The target is a flavodoxin from Butyrivibrio, one of a family of small proteins that carry electrons on a flavin cofactor. The site is a patch of loops and short helical stretches, rich in exposed hydrophobic side chains, and the binder is a three-helix miniprotein of 64 residues. All structures and binding outcomes here are computed predictions, not measurements.

Target sequence: MGENSIKALMVYYSFEGNVEFIASKVKSFLDLDLERLIPDVEPPRKGLGKFLAGGHSALFNKLPNLAALKHNISDYDQFIIASPVWAGTYTPAIGAFLRDNKIQGKRIYLIASSASGNAEKMLLKLEDALKGNNVVDTLSLQNPLKDPDSASTLIQNFCHRILN

Starting binder: MFEGFEDLTPEQQRFAELFERLMERRGVDLDNPPALAYLEAILNAFSDEELAEAADEIERLLKQ

This is the structural model for those sequences.
Amino acid sequence: MGENSIKALMVYYSFEGNVEFIASKVKSFLDLDLERLIPDVEPPRKGLGKFLAGGHSALFNKLPNLAALKHNISDYDQFIIASPVWAGTYTPAIGAFLRDNKIQGKRIYLIASSASGNAEKMLLKLEDALKGNNVVDTLSLQNPLKDPDSASTLIQNFCHRILN
Amino acid sequence: MFEGFEDLTPEQQRFAELFERLMERRGVDLDNPPALAYLEAILNAFSDEELAEAADEIERLLKQ
């Protein structure tokens, strides 16, 4: 427990490693718990064509099921929710988390990662999905793995705002 | 072809077209947020070579 300890849970999904990098950096600046969402279906890194040909595509009509969370949501009064931007919205795994977990009356921070740098629609959708909470601040990062020193600075400043 | 996906490489374009045909064959509405979100994720995460290989597999299936 360092002097940067807070009672918060960072819930995130990562596909290409960008949000995993963000979570690692947040953890380096804040002493909080991390919850990586593990959906039962996502594009595999190898064998993409075989995966698609194997009949899994019918499941794309609905949100995935998530592996059991390691943390009890009710133990936390603050959350960071982080997602890649896919097609102008948060990922199916984040959608599944929101479907399965009722969060109300909490302080919430949002982080978006995108290839384009355009996260505005996703953040508005996520804020709307979290109505009944206090969305305190948001951070939008473009391709953090491509310029990790710059991304680290932005993440550090964001974590500083969370502590103050 | 998906009008929301600009500046695609030829490999990305071919994959997206075959992905759409596969989804149609299986009754998946591509305007459904999970399906479209996955298409964008795939286009951004995989190289042109990987997409071409996947497209070949989809094309083979669609010919059956």
């Amino acid at each position: 427990m360092g002097e940067n300890s807070i009672k918060a849970l960072m819930v995130y999904y990562s596909f290409e490693g960008n949000v995993e990098f963000i979570a690692s950096k947040v953890k380096s600046f804040l002493d909080l718990d991390l919850e990586r969402l593990i959906p039962d279906v996502e594009p595999p890194r190898k064998g993409l064509g075989k995966f698609l040909a194997g009949g899994h595509s019918a499941l794309f009509n609905k949100l995935p099921n998530l592996a059991a969370l390691k943390h009890n949501i009710s133990d936390y009064d603050q959350f960071i929710i982080a997602s890649p931007v896919w097609a102008g919205t948060y990922t199916p795994a984040i959608g599944a988390f929101l479907r399965d977990n009722k969060i109300q009356g909490k302080r919430i921070y949002l982080i978006a990662s995108s290839a384009s740098g355009n996260a505005e629609k996703m953040l508005l959708k996520l804020e709307d999905a979290l109505k009944g909470n206090n969305v305190v601040d948001t951070l939008s990062l473009q391709n953090p793995l491509k310029d990790p020193d710059s991304a680290s600075t932005l993440i550090q400043n964001f974590c500083h705002r969370i502590l103050n | 072809m998906f009008e929301g996906f600009e500046d695609l490489t030829p490999e990305q374009q071919r994959f997206a077209e075959l992905f759409e045909r596969l989804m149609e064959r299986r009754g998946v509405d591509l305007d459904n947020p999970p399906a479209l979100a996955y298409l964008e994720a795939i286009l951004n995460a995989f190289s042109d070579e990987e997409l071409a290989e996947a497209a070949d597999e989809i094309e083979r299936l669609l010919k059956q």

At the start, the binder's first helix lies against target L48, L52 and F60. Its second runs past target F60, W86 and A87, and its third meets the stretch from target L48 to A53. Each variant is built from and compared with the working design, the best sequence so far.

## Variant 1: E40S/I42F/F46Q/E57I

With E40S/I42F/F46Q/E57I introduced, predicted affinity holds about steady. Binder F42 adds contact with target F60, and binder Q46 hydrogen-bonds to the backbone of target R45, but position 57 lets go of target K50. Gains and losses may cancel, and the starting sequence remains the working design.

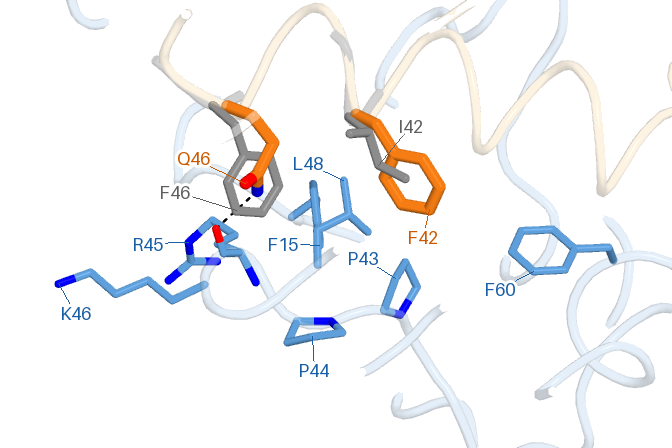
F46Q and I42F near target P43, R45, L48 and F60, with old side chains in gray, new ones in orange and target residues in blue. Here and below, any dashes link polar atoms that lie close in one sampled model; the text counts only contacts that most of the models share.

## Variant 2: P33Y

Introduce P33Y and what you get is a steep decline in predicted binding. The proline begins the binder's second helix and has no steady target contact. It may help set the local backbone shape, but the variant cannot be placed reliably on the target, so contacts offer no explanation.

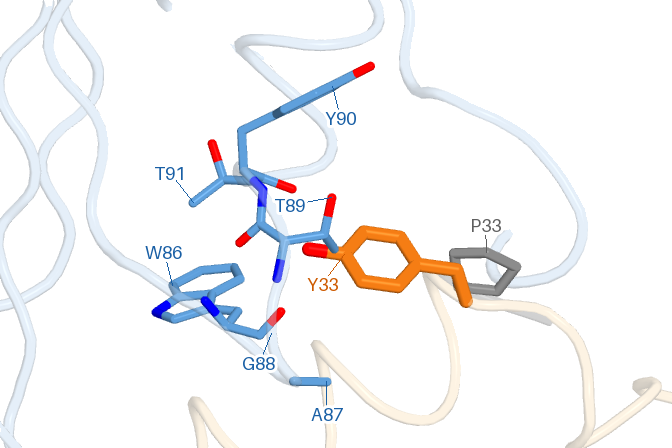
P33Y laid onto the earlier design's pose, near target W86, T89, Y90 and T91.

## Variant 3: Y38F

The calculations indicate that Y38F disfavors complex formation. Binder Y38 sits among target P43, F60, W86 and P92, and without its hydroxyl the binding arrangement becomes uncertain. That suggests the hydroxyl matters, although no specific hydrogen bond accounts for it.

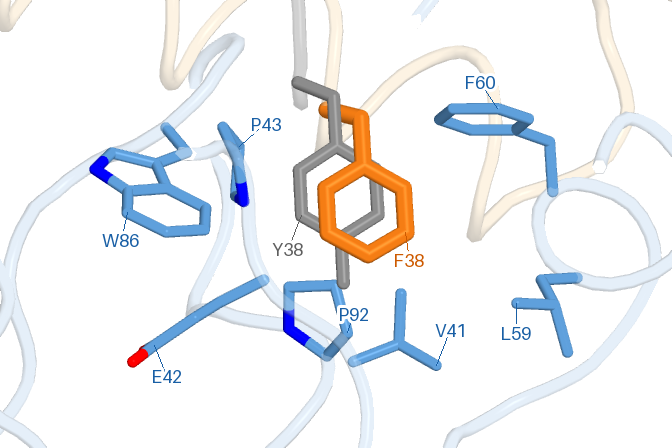
Y38F among target P43, F60, W86 and P92.

## Variant 4: L22Y/E40G/N44R/F46E

For the L22Y/E40G/N44R/F46E variant, binding is expected to deteriorate sharply, and no dependable complex emerges. Beforehand, binder L22 touches target L52, and binder F46 rests on target R45 and L48. Putting a charge there, or a flexible glycine in the second helix, could each be costly.

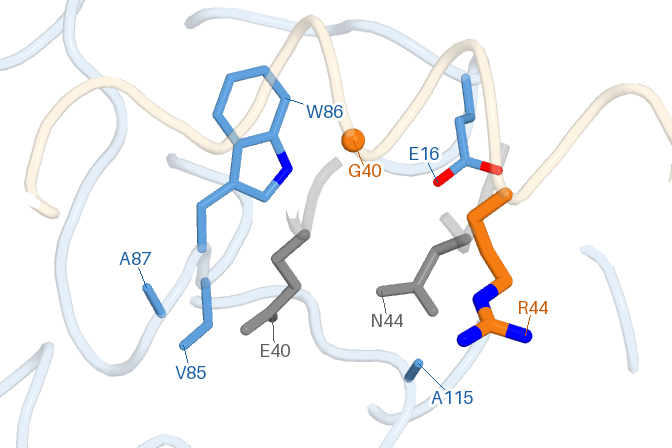
E40G and N44R laid onto the earlier design's pose, near target E16, W86, A87 and A115.

## Variant 5: A54H

With A54H in the third helix, modelled affinity stays level. The histidine keeps alanine's contact with target L48 and hydrogen-bonds to the backbone of target R45. Elsewhere, binder F15 loses target L52, which may offset the gain.

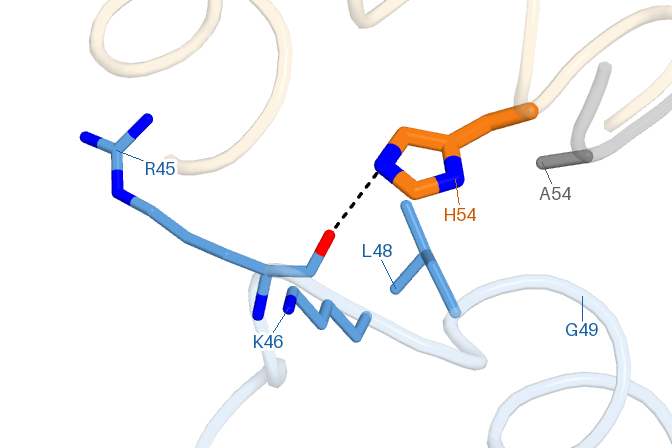
A54H beside target R45, K46, L48 and G49.

## Variant 6: L36M

Introduce L36M and you get no real shift in predicted binding. The leucine, on the second helix, leans on target A87, while methionine only grazes it. Close packing here seems to contribute little.

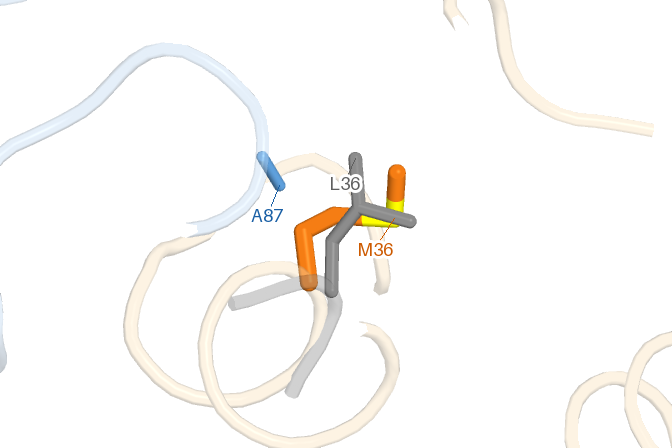
L36M next to target A87.

## Variant 7: A54S

By calculation, A54S is neutral toward complex formation. Serine still fits against target L48 and adds a hydrogen bond to the backbone of target G49. Such a bond may only repay the cost of taking a hydroxyl out of water.

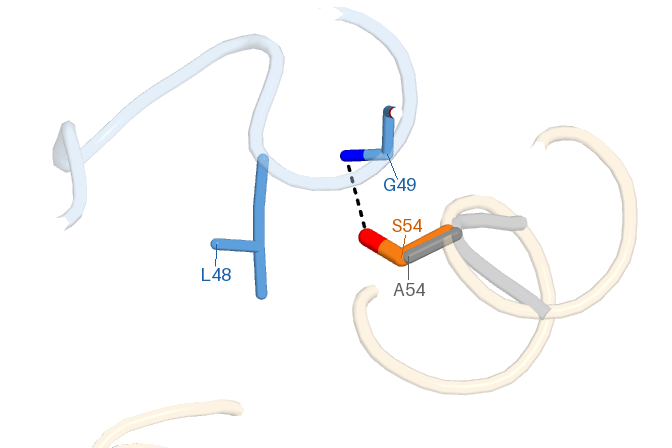
A54S beside target L48 and G49.

## Variant 8: E57I

For E57I alone, binding is predicted to improve. On the third helix, glutamate touches target G49 and K50, whereas isoleucine keeps only G49, and binder F46 gains target P44 and K46. A nonpolar side chain plausibly suits the exposed surface at a glycine, a benefit the other replacements in variant 1 may have masked. E57I joins the working design.

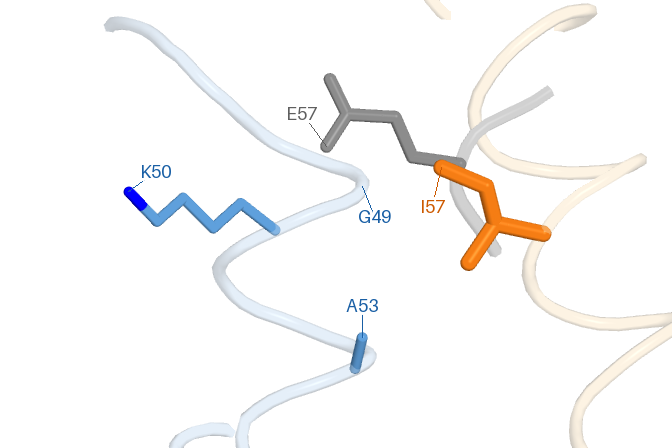
E57I facing target G49, K50 and A53.

## Variant 9: A54I

With A54I introduced, predicted affinity falls steeply. Alanine tucks against target L48, while the isoleucine variant finds no trustworthy placement. Since histidine and serine were tolerated, albeit before E57I, branching close to the backbone is a likelier problem than size alone.

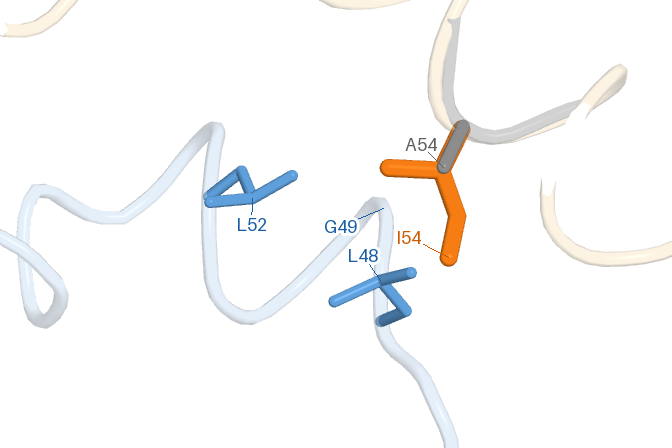
A54I laid onto the earlier design's pose, near target L48, G49 and L52.

## Variant 10: E3D/F19I/L22V/I57N

Introduce E3D/F19I/L22V/I57N and the result is a large drop in computed binding. Binder F19 and L22 both cover target L52, and neither smaller replacement does. Binder N57 also only brushes target G49. Lost hydrophobic packing is a reasonable explanation, though no single replacement can be blamed.

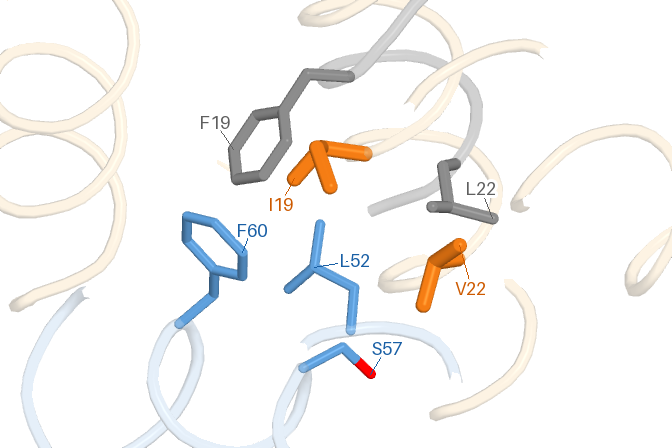
F19I and L22V near target L52, S57 and F60.

## Variant 11: E40F

The calculations indicate that E40F favors complex formation. Phenylalanine gives up glutamate's hydrogen bond to the backbone of target A87 but stays against target W86 and A87, where an aromatic ring is probably the better partner. A new salt bridge from binder E3 to target K121 may also help. E40F is carried forward.

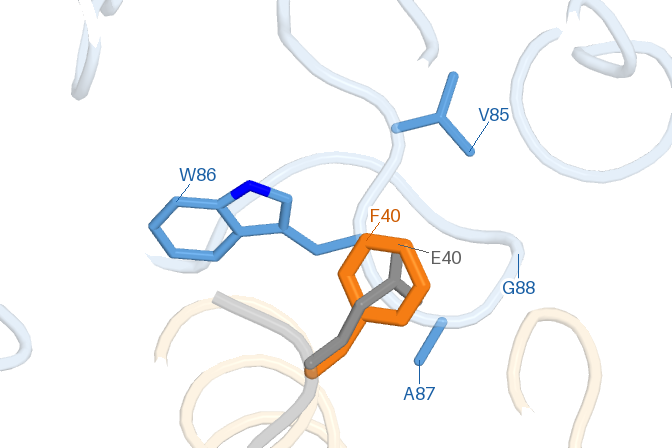
E40F beside target V85, W86, A87 and G88.

## Variant 12: F15E

For the F15E variant, predicted binding deteriorates badly. Binder F15, on the first helix, lies against target L48 and L52, and glutamate holds on to neither. A charged group is presumably a poor match for these leucines.

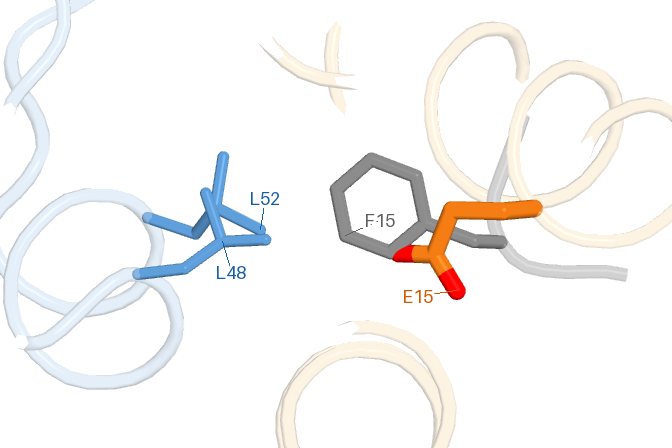
Binder F15E near target L48 and L52.

## Variant 13: N44Q

With N44Q introduced, computed affinity is essentially unchanged. Asparagine skims target E16, and the longer glutamine skims target A115 as well. Both amides stay at the fringe of the interface, and the replacement is not kept.

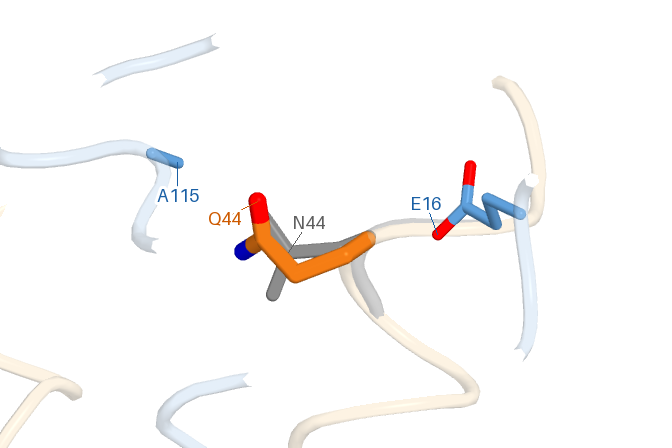
N44Q near target E16 and A115.

## Variant 14: E24K

Introduce E24K and predicted binding stays where it was. Neither side chain at this first-helix position makes lasting contact with the target, which probably explains why reversing the charge matters so little.

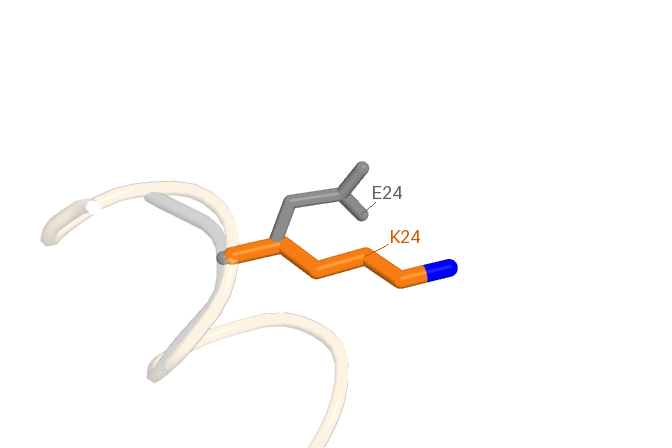
E24K, with no target residue close enough to draw.

## Variant 15: Y38I

In the calculations, Y38I strongly disfavors complex formation. Isoleucine still touches target P43 and F60 but no longer reaches W86 or P92. The long tyrosine appears to bridge both sides of this pocket, and variant 3 suggests that even the ring alone is insufficient.

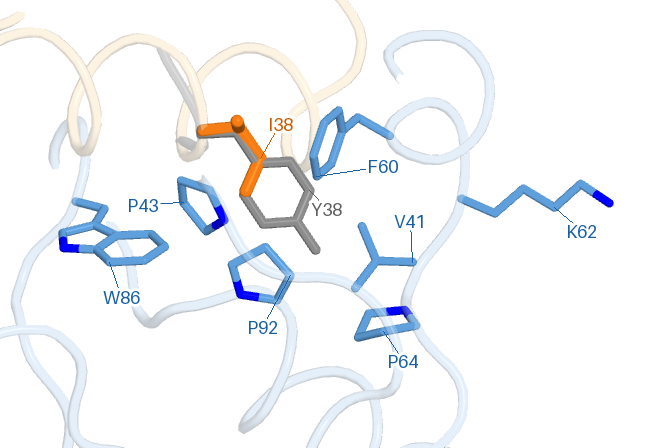
Y38I among target P43, F60, W86 and P92.

## Variant 16: I42F/F46D/A54P/L61F

For I42F/F46D/A54P/L61F, binding is expected to weaken greatly, and the modelled arrangement is unreliable. Binder I42, F46 and A54 all surround target L48 in the working design. A charged aspartate beside that leucine and a proline inside the third helix are plausible culprits, though neither is tested alone.

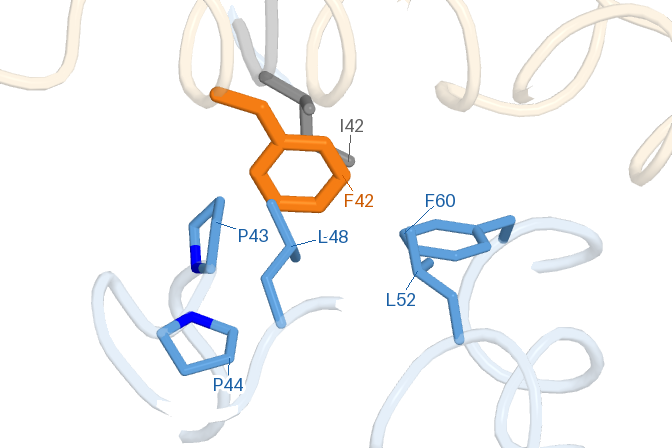
I42F near target P43, P44, L48, L52 and F60.

## Variant 17: A35S

With A35S introduced, predicted affinity drops sharply. Serine preserves alanine's backbone hydrogen bond with target F60 and even adds one from its hydroxyl, while binder R26 loses its bond to target S57. The contacts do not clearly explain so large a loss, though the spot may be too snug for a polar group.

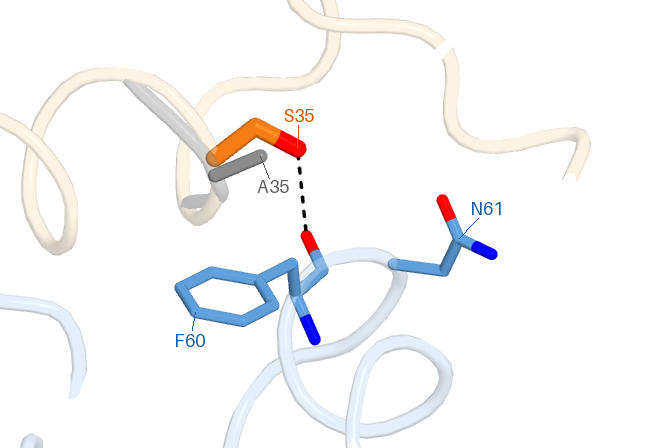
A35S beside target F60 and N61.

## Variant 18: P33Y/I42F/N44Q/L61E

Introduce P33Y/I42F/N44Q/L61E and what you get is an improvement in predicted binding. Where proline had no steady contact, binder Y33 nestles against target L63, T89, Y90 and P92 and hydrogen-bonds to the backbone of Y90 and T91. Binder F42 meets target P43, L48 and F60, binder Q44 settles on target A115, and position 61 largely releases target A53.

The tyrosine is tempting to credit, yet P33Y alone was predicted to be very harmful in the starting sequence. Its effect seems to depend on its companions or on the earlier replacements. All four enter the working design together.

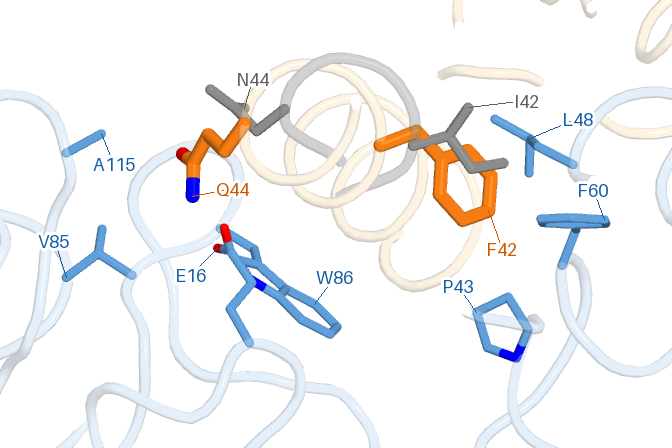
I42F and N44Q near target E16, P43, L48, F60 and A115.

## Variant 19: F40G

The calculations indicate that F40G disfavors complex formation. Glycine loses the ring's contact with target W86 and scarcely reaches target A87, and it may also loosen the second helix. The working design keeps F40.

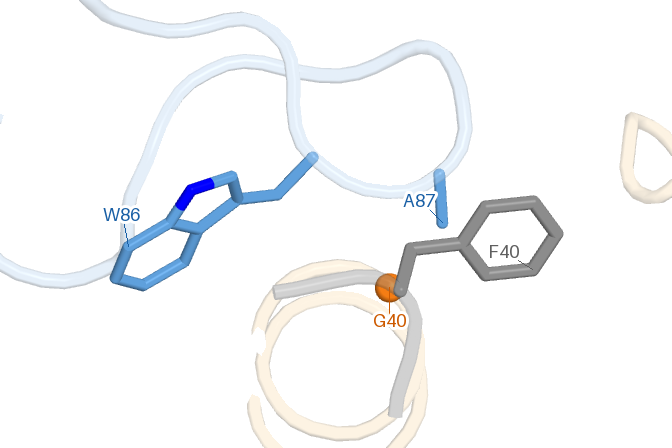
F40G beside target W86 and A87.

## The resulting design

The best design is variant 18, which carries P33Y/E40F/I42F/N44Q/E57I/L61E relative to the start. It is predicted to bind far better than the starting binder, and its interface is modelled with confidence.

Final binder: MFEGFEDLTPEQQRFAELFERLMERRGVDLDNYPALAYLFAFLQAFSDEELAEAADIIERELKQ

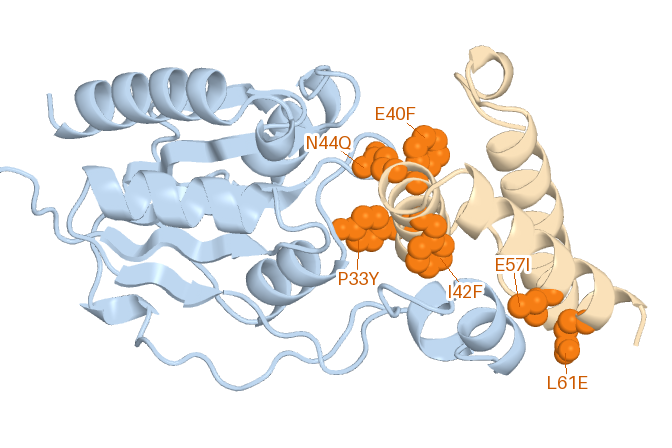
The whole final complex, with the target in pale blue, the binder in pale orange and side chains that differ from the start as orange spheres.

## What this target wants

The predictions favor a binder that covers two hydrophobic areas. Around target L48, L52 and F60, that means large nonpolar side chains at binder F15, F19, L22, F42 and F46, with I57 over target G49. Around target W86, it means tyrosine specifically at binder position 38, and phenylalanine over glutamate or glycine at 40. Hydrogen bonds to the target's backbone complete the interface, from binder R26, A35 and Y33, though that last tyrosine is favored only in the company of other replacements.

The predictions argue against a charge at binder position 15, a smaller side chain at 38, serine in place of alanine at 35, and isoleucine at 54. Less directly, the combined variants warn against trimming binder positions 19 and 22 or putting an acid at 46. An extra hydrogen bond at 35 or 54 brings no predicted benefit, whereas both single replacements that help exchange a glutamate at the interface for a hydrophobic side chain.